# Shaping a nanobody against a Secretin/TonB short N-terminal domain-containing protein

The target, from a Deltaproteobacteria bacterium: MLPLALLTTFLAAPPSKTVSLELVDAPITHALTLIAEVGDLQLVMGDDVKGTVTVSLVDVAWEDAFNAVLLTHGLVAVPVGELTVVKPAS

The starting nanobody: QVQLQESGGGLVQAGDSLRLSCAASGRTDNIQFMGWFRQAPGKEREFVAASGEFTLYADSVKGRFTISRNNAKNTVYLQMNSLKPEDTAVYYCVALTAEGSPTKRRRGVKYYWGQGTQVTVSS

The two are predicted to dock like this:
Amino acid sequence: MLPLALLTTFLAAPPSKTVSLELVDAPITHALTLIAEVGDLQLVMGDDVKGTVTVSLVDVAWEDAFNAVLLTHGLVAVPVGELTVVKPAS
Amino acid sequence: QVQLQESGGGLVQAGDSLRLSCAASGRTDNIQFMGWFRQAPGKEREFVAASGEFTLYADSVKGRFTISRNNAKNTVYLQMNSLKPEDTAVYYCVALTAEGSPTKRRRGVKYYWGQGTQVTVSS
Repeated sequence: MLPLALLTTFLAAPPSKTVSLELVDAPITHALTLIAEVGDLQLVMGDDVKGTVTVSLVDVAWEDAFNAVLLTHGLVAVPVGELTVVKPAS
Repeated sequence: QVQLQESGGGLVQAGDSLRLSCAASGRTDNIQFMGWFRQAPGKEREFVAASGEFTLYADSVKGRFTISRNNAKNTVYLQMNSLKPEDTAVYYCVALTAEGSPTKRRRGVKYYWGQGTQVTVSS
């Protein structure tokens, strides 16, 4: 009986990088910057991006964390070339 | 490409409860979060609650409001207990969608809004 080893390794697509954060009344620009570093984003934010955020996240996809912080303050992210511009939603 | 239909608003007295509903239709596969904003007369629209991979609440409603979601129906609910006059506002359902596939350089979001439902809490 000839053994035939099946060498096919099933690889799922890599999962998104995750982030864990515990922030209490942190400046929203600080929160966004921390998460953007995980996602390798180059952020640009004007002085109209203000406020604080309180959030407790454990092993959350960085995209979900980023979008959640945007949502709590009605912000959008717009790609402009290699940059990601964060501004209030109209 | 996402349509939102709210229901459940009304006039109540302080201490009462209301339950808001919002059903999403159209292209719902890219919705990351569904939730609620509100706008009182003469004030800016403010975040209330959202549900997605996890749940978020504004500090002003924590412990009184509960958001829940029926994914099979693409419907989000806001149970509002212990209502106060300062909760008086037009409540807007919101859906937050991600633009295309995520890349490290491209993270866009898009908001879809319902028509709004009036909640009035009298003292």

The site centers on a target helix, Trp62 to Thr72, where acidic Glu63 and Asp64 give way to polar Asn67 and nonpolar Ala68, Leu70 and Leu71. Nearby target strands supply Leu57, Val60 and Leu75 to Pro79. Numbering runs sequentially along each chain, not by an antibody scheme.

Every structure and outcome here is computed, not measured. Each step modifies the current lead, initially the starting nanobody, and is judged against it.

## The helix face and its neighboring strands

What follows from Phe33Lys/Glu53Ser/Arg106His, one substitution in each CDR? Predicted affinity falls sharply, so the lead stands. Phe33 had rested on target Ala68 and Leu71, Glu53 beside Asp64, and Arg106 on Pro79. The variant has no reliable pose. Lysine may suit that nonpolar patch poorly, but its effect is not isolated.

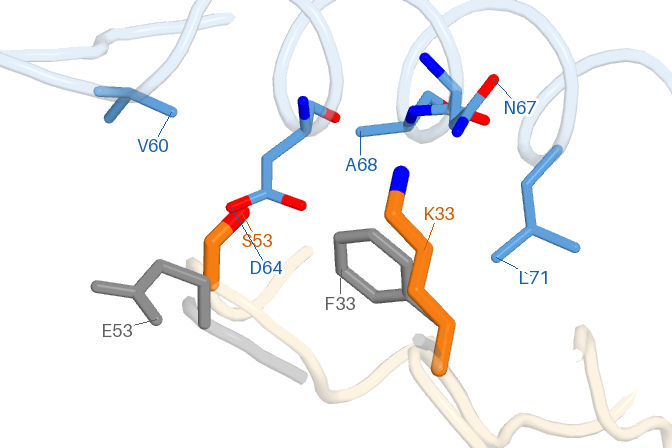
Phe33Lys/Glu53Ser overlaid on the earlier pose near target Asp64, Ala68 and Leu71, with old side chains gray, new ones orange and target residues blue. These views use one predicted model apiece and draw its polar contacts as dashes; the discussion ignores those that don't recur across predictions.

How does Phe54Asp/Arg105Lys/Tyr111Ser fare? It is expected to be a far weaker binder and cannot be placed with confidence. Phe54 in CDR2 covered target Leu57, Val60, Asp64 and Ala68, while Tyr111 in CDR3 lay against target Leu71 and Gly74 to Val76. Small polar replacements plausibly leave these patches uncovered.

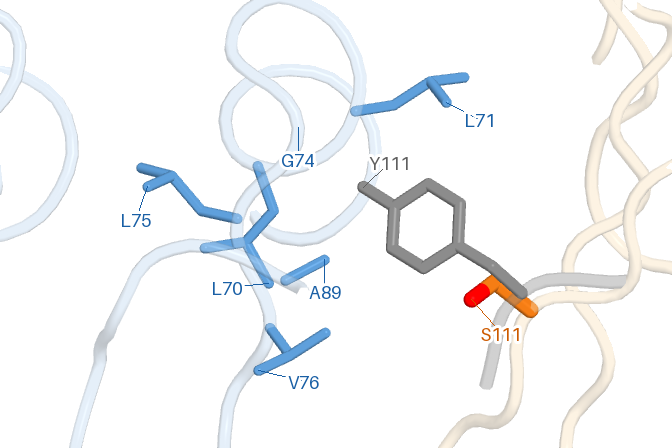
Tyr111Ser overlaid on the earlier pose near target Leu71, Leu75 and Val76.

What about Phe33Gln/Tyr111Leu? Predicted affinity falls steeply, and no dependable pose emerges. Two rings that touched target Leu71 disappear together, and leucine has no hydroxyl to offer where Tyr111 hydrogen-bonded to the target's Leu75 backbone. Either substitution could be responsible.

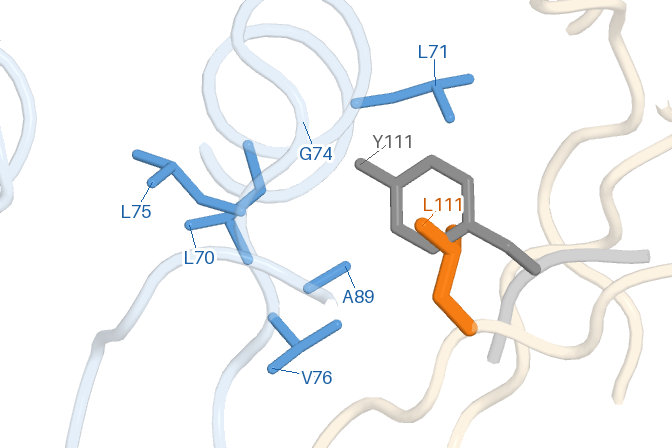
Tyr111Leu beside target Leu71, Gly74, Leu75 and Val76.

Where does Phe54Leu/Leu96His/Gly108Ser take the design? A much weaker binder is expected, with its placement uncertain. In CDR3, Leu96 sat against target Asn67 and Leu71, while Gly108 grazed Ala77 and Pro79. Polar histidine beside target Leu71 is one possible cause, so this step alone cannot convict leucine at binder position 54.

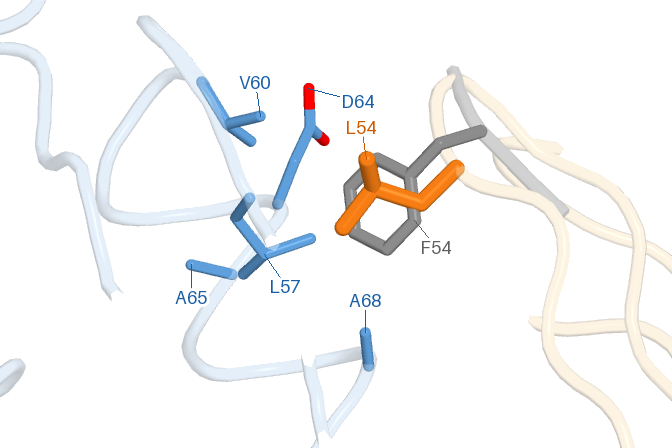
Phe54Leu overlaid on the earlier pose near target Leu57, Val60 and Ala68.

What does Arg107Phe/Tyr111Ile do in CDR3? Predicted affinity rises greatly, making this the current lead. Arg107 had no steady partner, whereas Phe107 meets target Leu41 and Phe66. Ile111 gives up tyrosine's hydrogen bond but still touches target Leu71, Gly74 and Val76. Newly buried nonpolar surface probably helps, though the credit cannot be divided.

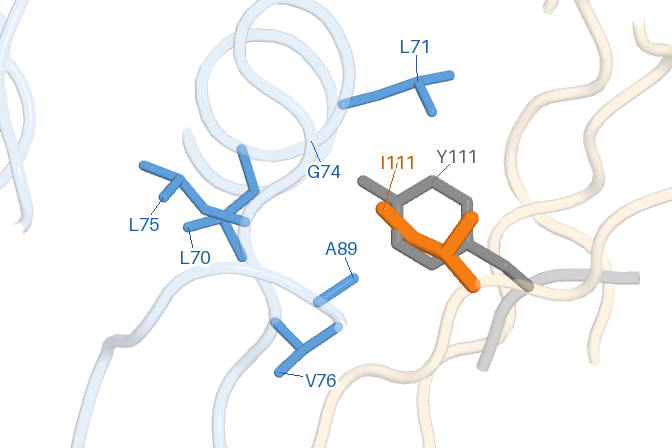
Tyr111Ile beside target Leu71, Gly74 and Val76.

How does the lead respond to Gln32Asp/Phe54Lys/Gly108Tyr? Its predicted affinity falls far, and the pose is unresolved. Gln32 in CDR1 had brushed target Asp64, which aspartate might repel. Lysine brings charge to where Phe54 covered target Leu57 and Val60, and tyrosine adds bulk near target Pro79.

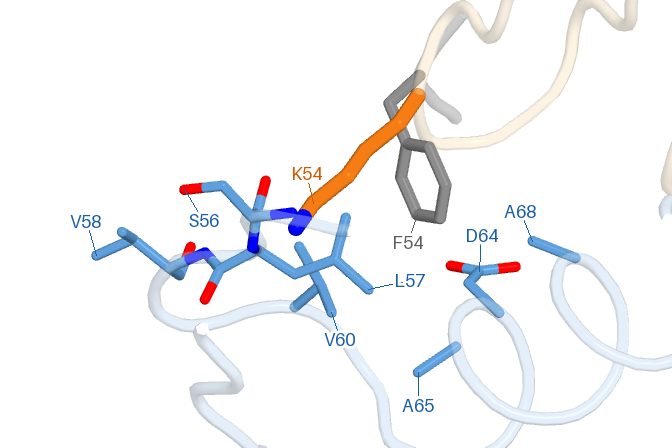
Phe54Lys overlaid on the earlier pose near target Leu57, Val60 and Asp64.

What comes of Phe33Leu/Gly108Arg/Ile111Val? This is expected to be a much weaker binder, with no trustworthy pose. Phe33 spanned the target helix from Asp64 to Leu71, and Ile111 also reached Leu71. Shrinking both may loosen the fit, or arginine may disturb CDR3.

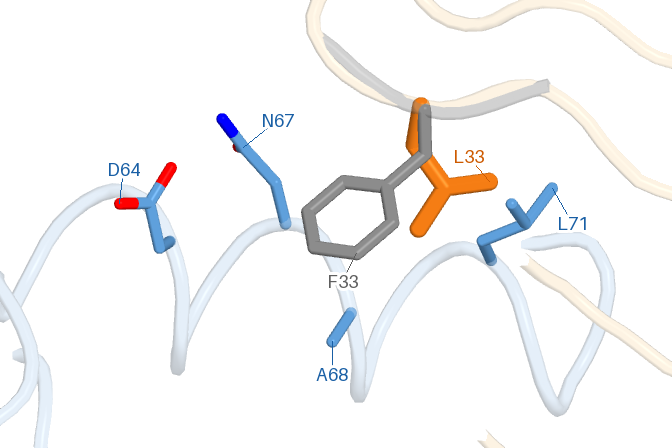
Phe33Leu overlaid on the earlier pose near target Asp64, Asn67, Ala68 and Leu71.

And Phe33Tyr/Arg105Tyr/Phe107Asn? Predicted affinity falls heavily, leaving no convincing pose. Phe33 lay on the target helix, and Arg105 only skimmed target Asp40. Removing the Phe107 ring from target Leu41 and Phe66 is a plausible cause, though not a proven one.

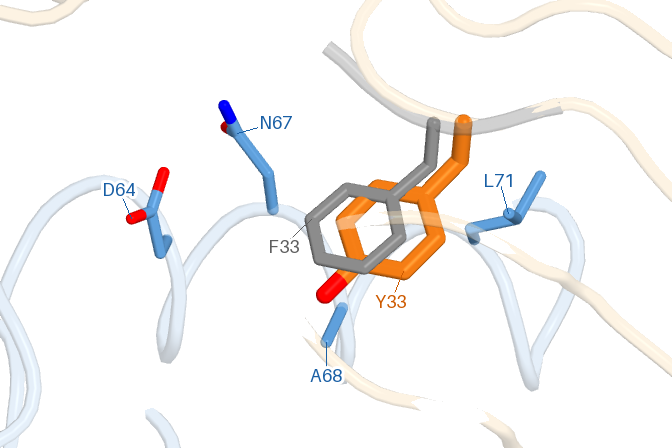
Phe33Tyr beside target Asp64, Asn67, Ala68 and Leu71.

## Around target Asp64 and Ala77

What is the effect of Gln32Arg/Arg105Lys/Val109Ala? Predicted affinity rises, and all three substitutions carry forward. Arg32 turns a glancing contact into a salt bridge with target Asp64, and Lys105 settles against target Asp40. In CDR3, Ala109 sheds valine's packing against target Leu70 and Ala77 but keeps the backbone hydrogen bond to Ala77. Better charge pairing may outweigh the lost packing.

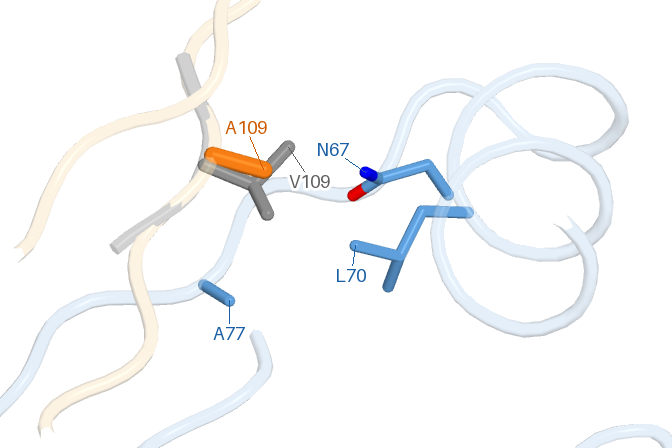
Val109Ala beside target Asn67, Leu70 and Ala77.

How does Glu53Ser/Ala98Ser/Gly108Val compare? It is expected to be a stronger binder and becomes the current lead. Ser53 hydrogen-bonds to target Asp64, where glutamate had placed a like charge. In CDR3, Ser98 adds a hydrogen bond to target Asn67, and Val108 leans on target Pro79. Together these seem to outweigh losing the Arg32 salt bridge. Glu53Ser also appeared in the first step, so a losing combination need not condemn each member.

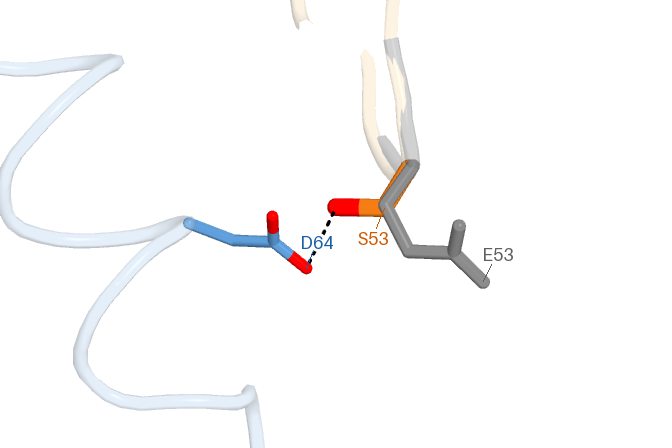
Glu53Ser beside target Asp64.

What happens with Leu96Trp/Ala109Tyr/Ile111Leu? There is a large fall in predicted affinity, and the variant cannot be reliably positioned. Leu96 and Ile111 both met target Leu71, while Ala109 paired with the target's Ala77 backbone. Two big rings may crowd this region, and leucine branches differently from isoleucine.

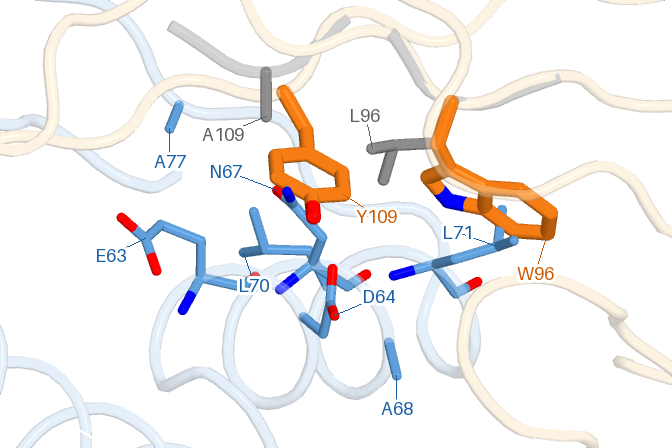
Leu96Trp/Ala109Tyr overlaid on the earlier pose near target Asn67, Leu70, Leu71 and Ala77.

What does Phe33Arg/Phe54His/Leu56Val bring? A far weaker binder is expected, without a settled pose. Both phenylalanines covered target Asp64 and Ala68, whereas Leu56 in CDR2 hardly reached the helix. Making both ring positions polar at once is the likelier problem.

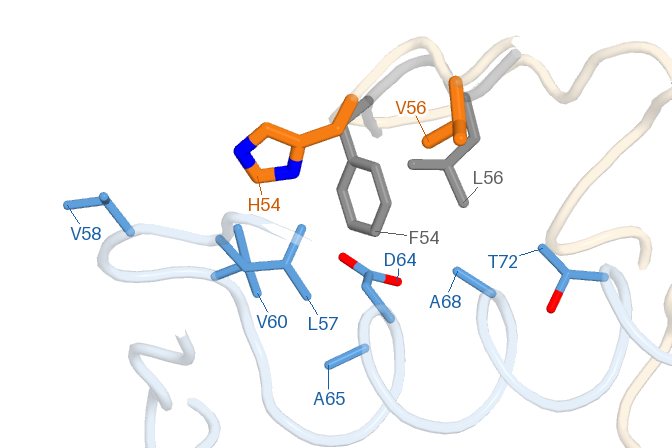
Phe54His/Leu56Val overlaid on the earlier pose near target Leu57, Val60, Ala68 and Thr72.

How does Val94Tyr/Ala109Phe play out in CDR3? Predicted affinity falls sharply, and the modelled nanobody sits elsewhere. Val94 had touched target Leu71, but Tyr94 meets target Pro27 and His30. Phe109 leaves target Ala77 for Val19, Leu21, Leu34 and Ile35. The move suggests that the original site cannot accommodate these rings together.

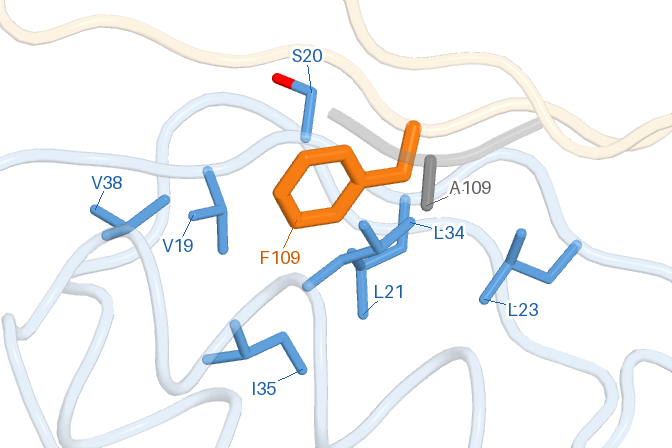
Ala109Phe, with the old binder overlaid on the new pose, near target Val19, Leu21, Leu34 and Ile35.

## The target's Gly39 loop and the helix

What results from Thr55Asn/Gly100Tyr/Pro102Gly? Predicted affinity rises, and this becomes the current lead. Where Gly100 in CDR3 had no steady contact, Tyr100 lies against target Trp62 and Glu63 and hydrogen-bonds to the Gly39 backbone. Binder Lys105 also gains a salt bridge to target Asp40. Binder positions 55 and 102 have no steady partner before or after, though they could influence loop shape.

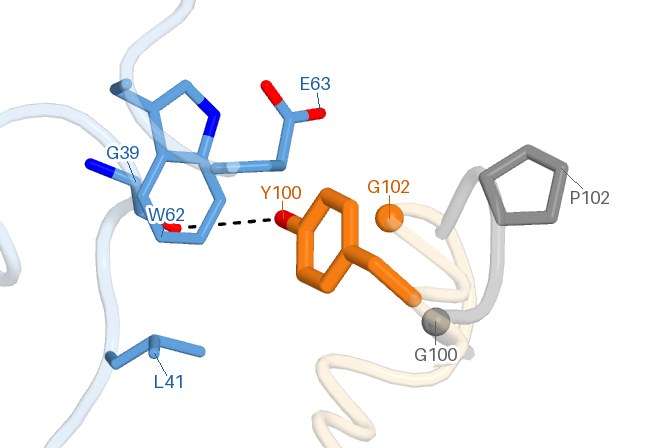
Gly100Tyr/Pro102Gly near target Gly39, Trp62 and Glu63.

Does Phe33Met/Leu56Val/Leu96Phe shift the balance? Predicted affinity holds about level, so the lead is kept. Met33 trades target Asp64 for Leu71, Val56 meets target Thr72, and Phe96 adds target Leu70. Losses elsewhere, including binder Phe54's contact with target Leu57, may offset these gains.

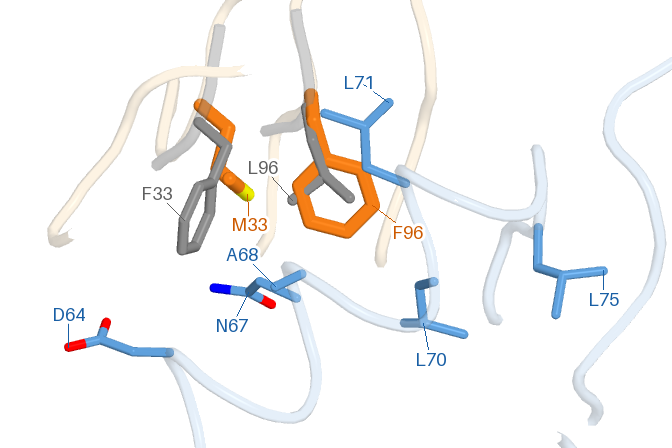
Phe33Met/Leu96Phe beside target Asn67, Ala68, Leu70 and Leu71.

What of Ser53Ala/Phe107Pro/Ala109Lys? It is expected to be a much weaker binder. Ala53 loses the hydrogen bond to target Asp64. Pro107 abandons phenylalanine's broad contact with target Leu41, Trp62 and Phe66, and binder Tyr100 loses its bond to target Gly39. Lys109 gains a salt bridge to target Glu63 and a hydrogen bond to Asn67, which apparently cannot compensate.

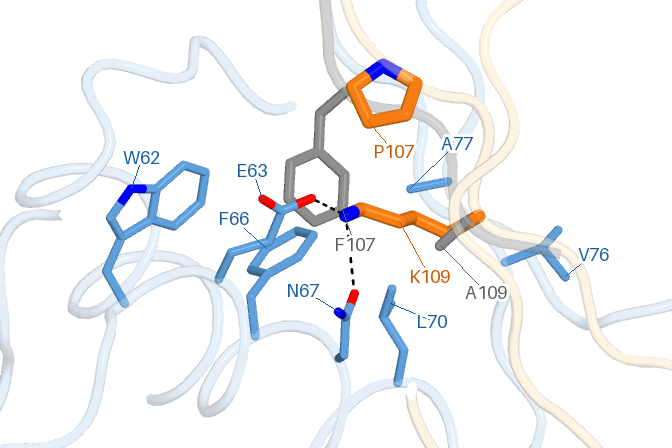
Phe107Pro/Ala109Lys near target Trp62, Glu63, Phe66 and Ala77.

How does Arg32Pro/Tyr100Asp turn out? Predicted affinity falls. Binder position 32 makes only marginal contact either way. Asp100 forfeits tyrosine's packing and hydrogen bond and puts a negative charge near target Glu63, while binder Lys105 loses its salt bridge. The contacts therefore point mainly toward position 100.

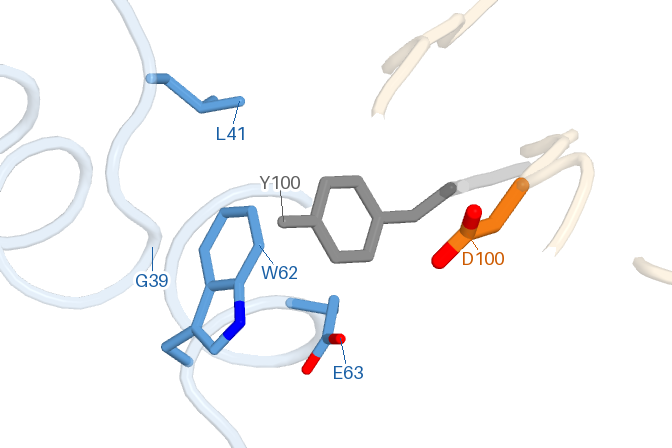
Tyr100Asp near target Gly39, Trp62 and Glu63.

What does Phe33Tyr/Phe54Leu/Leu96Phe yield? Predicted affinity is essentially unchanged, and the lead stays. Leu54 loses the ring's steady contacts, but Tyr33 meets target Asn67 and Leu71, and Phe96 extends to target Leu70. Added packing on the helix may compensate, and Phe54 is evidently replaceable in this setting.

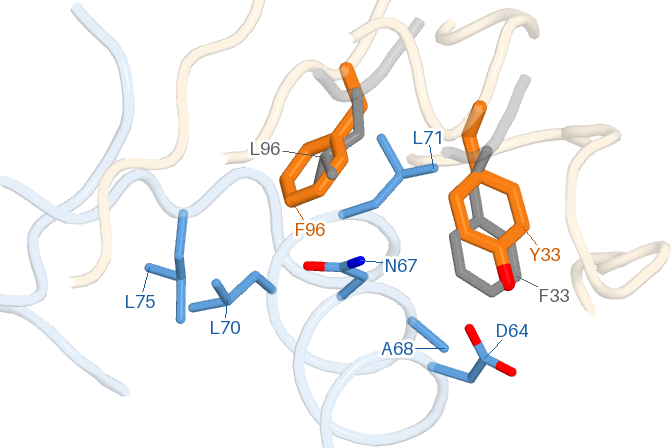
Phe33Tyr/Leu96Phe beside target Asn67, Leu70 and Leu71.

## The whole interface

The best design carries Gln32Arg/Glu53Ser/Thr55Asn/Ala98Ser/Gly100Tyr/Pro102Gly/Arg105Lys/Arg107Phe/Gly108Val/Val109Ala/Tyr111Ile. Its interface is confidently modelled, and it is expected to be a far stronger binder than the starting nanobody.

Its sequence: QVQLQESGGGLVQAGDSLRLSCAASGRTDNIRFMGWFRQAPGKEREFVAASGSFNLYADSVKGRFTISRNNAKNTVYLQMNSLKPEDTAVYYCVALTSEYSGTKKRFVAKIYWGQGTQVTVSS

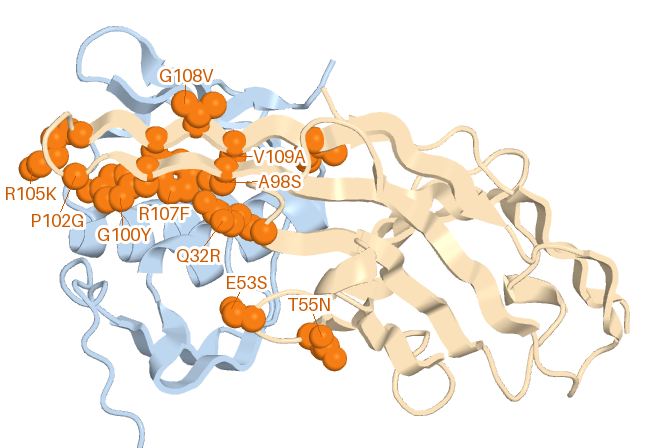
The final complex, with the target pale blue, the binder pale orange and side chains that differ from the start as orange spheres.

The predictions favor a largely nonpolar cover over the target helix and neighboring strands, supplied by binder Phe33, Phe54, Val94, Leu96, Val108 and Ile111, with framework Phe37 and Phe47. Some combinations tolerate methionine or tyrosine at 33, leucine at 54 and phenylalanine at 96. Aromatic rings are favored at binder positions 100 and 107, both against target Trp62, with the latter also reaching Leu41 and Phe66.

Around this core, the favored designs have small hydrogen-bonding side chains at 53 and 98 for target Asp64 and Asn67, lysine at 105 for target Asp40, and a small residue at 109 whose backbone pairs with target Ala77.

The predictions disfavor acidic side chains beside target Glu63 and Asp64, charges at binder positions 33 and 54, large rings at 109, and loss of the ring at 107. Because the substitutions came in groups, each preference remains an inference.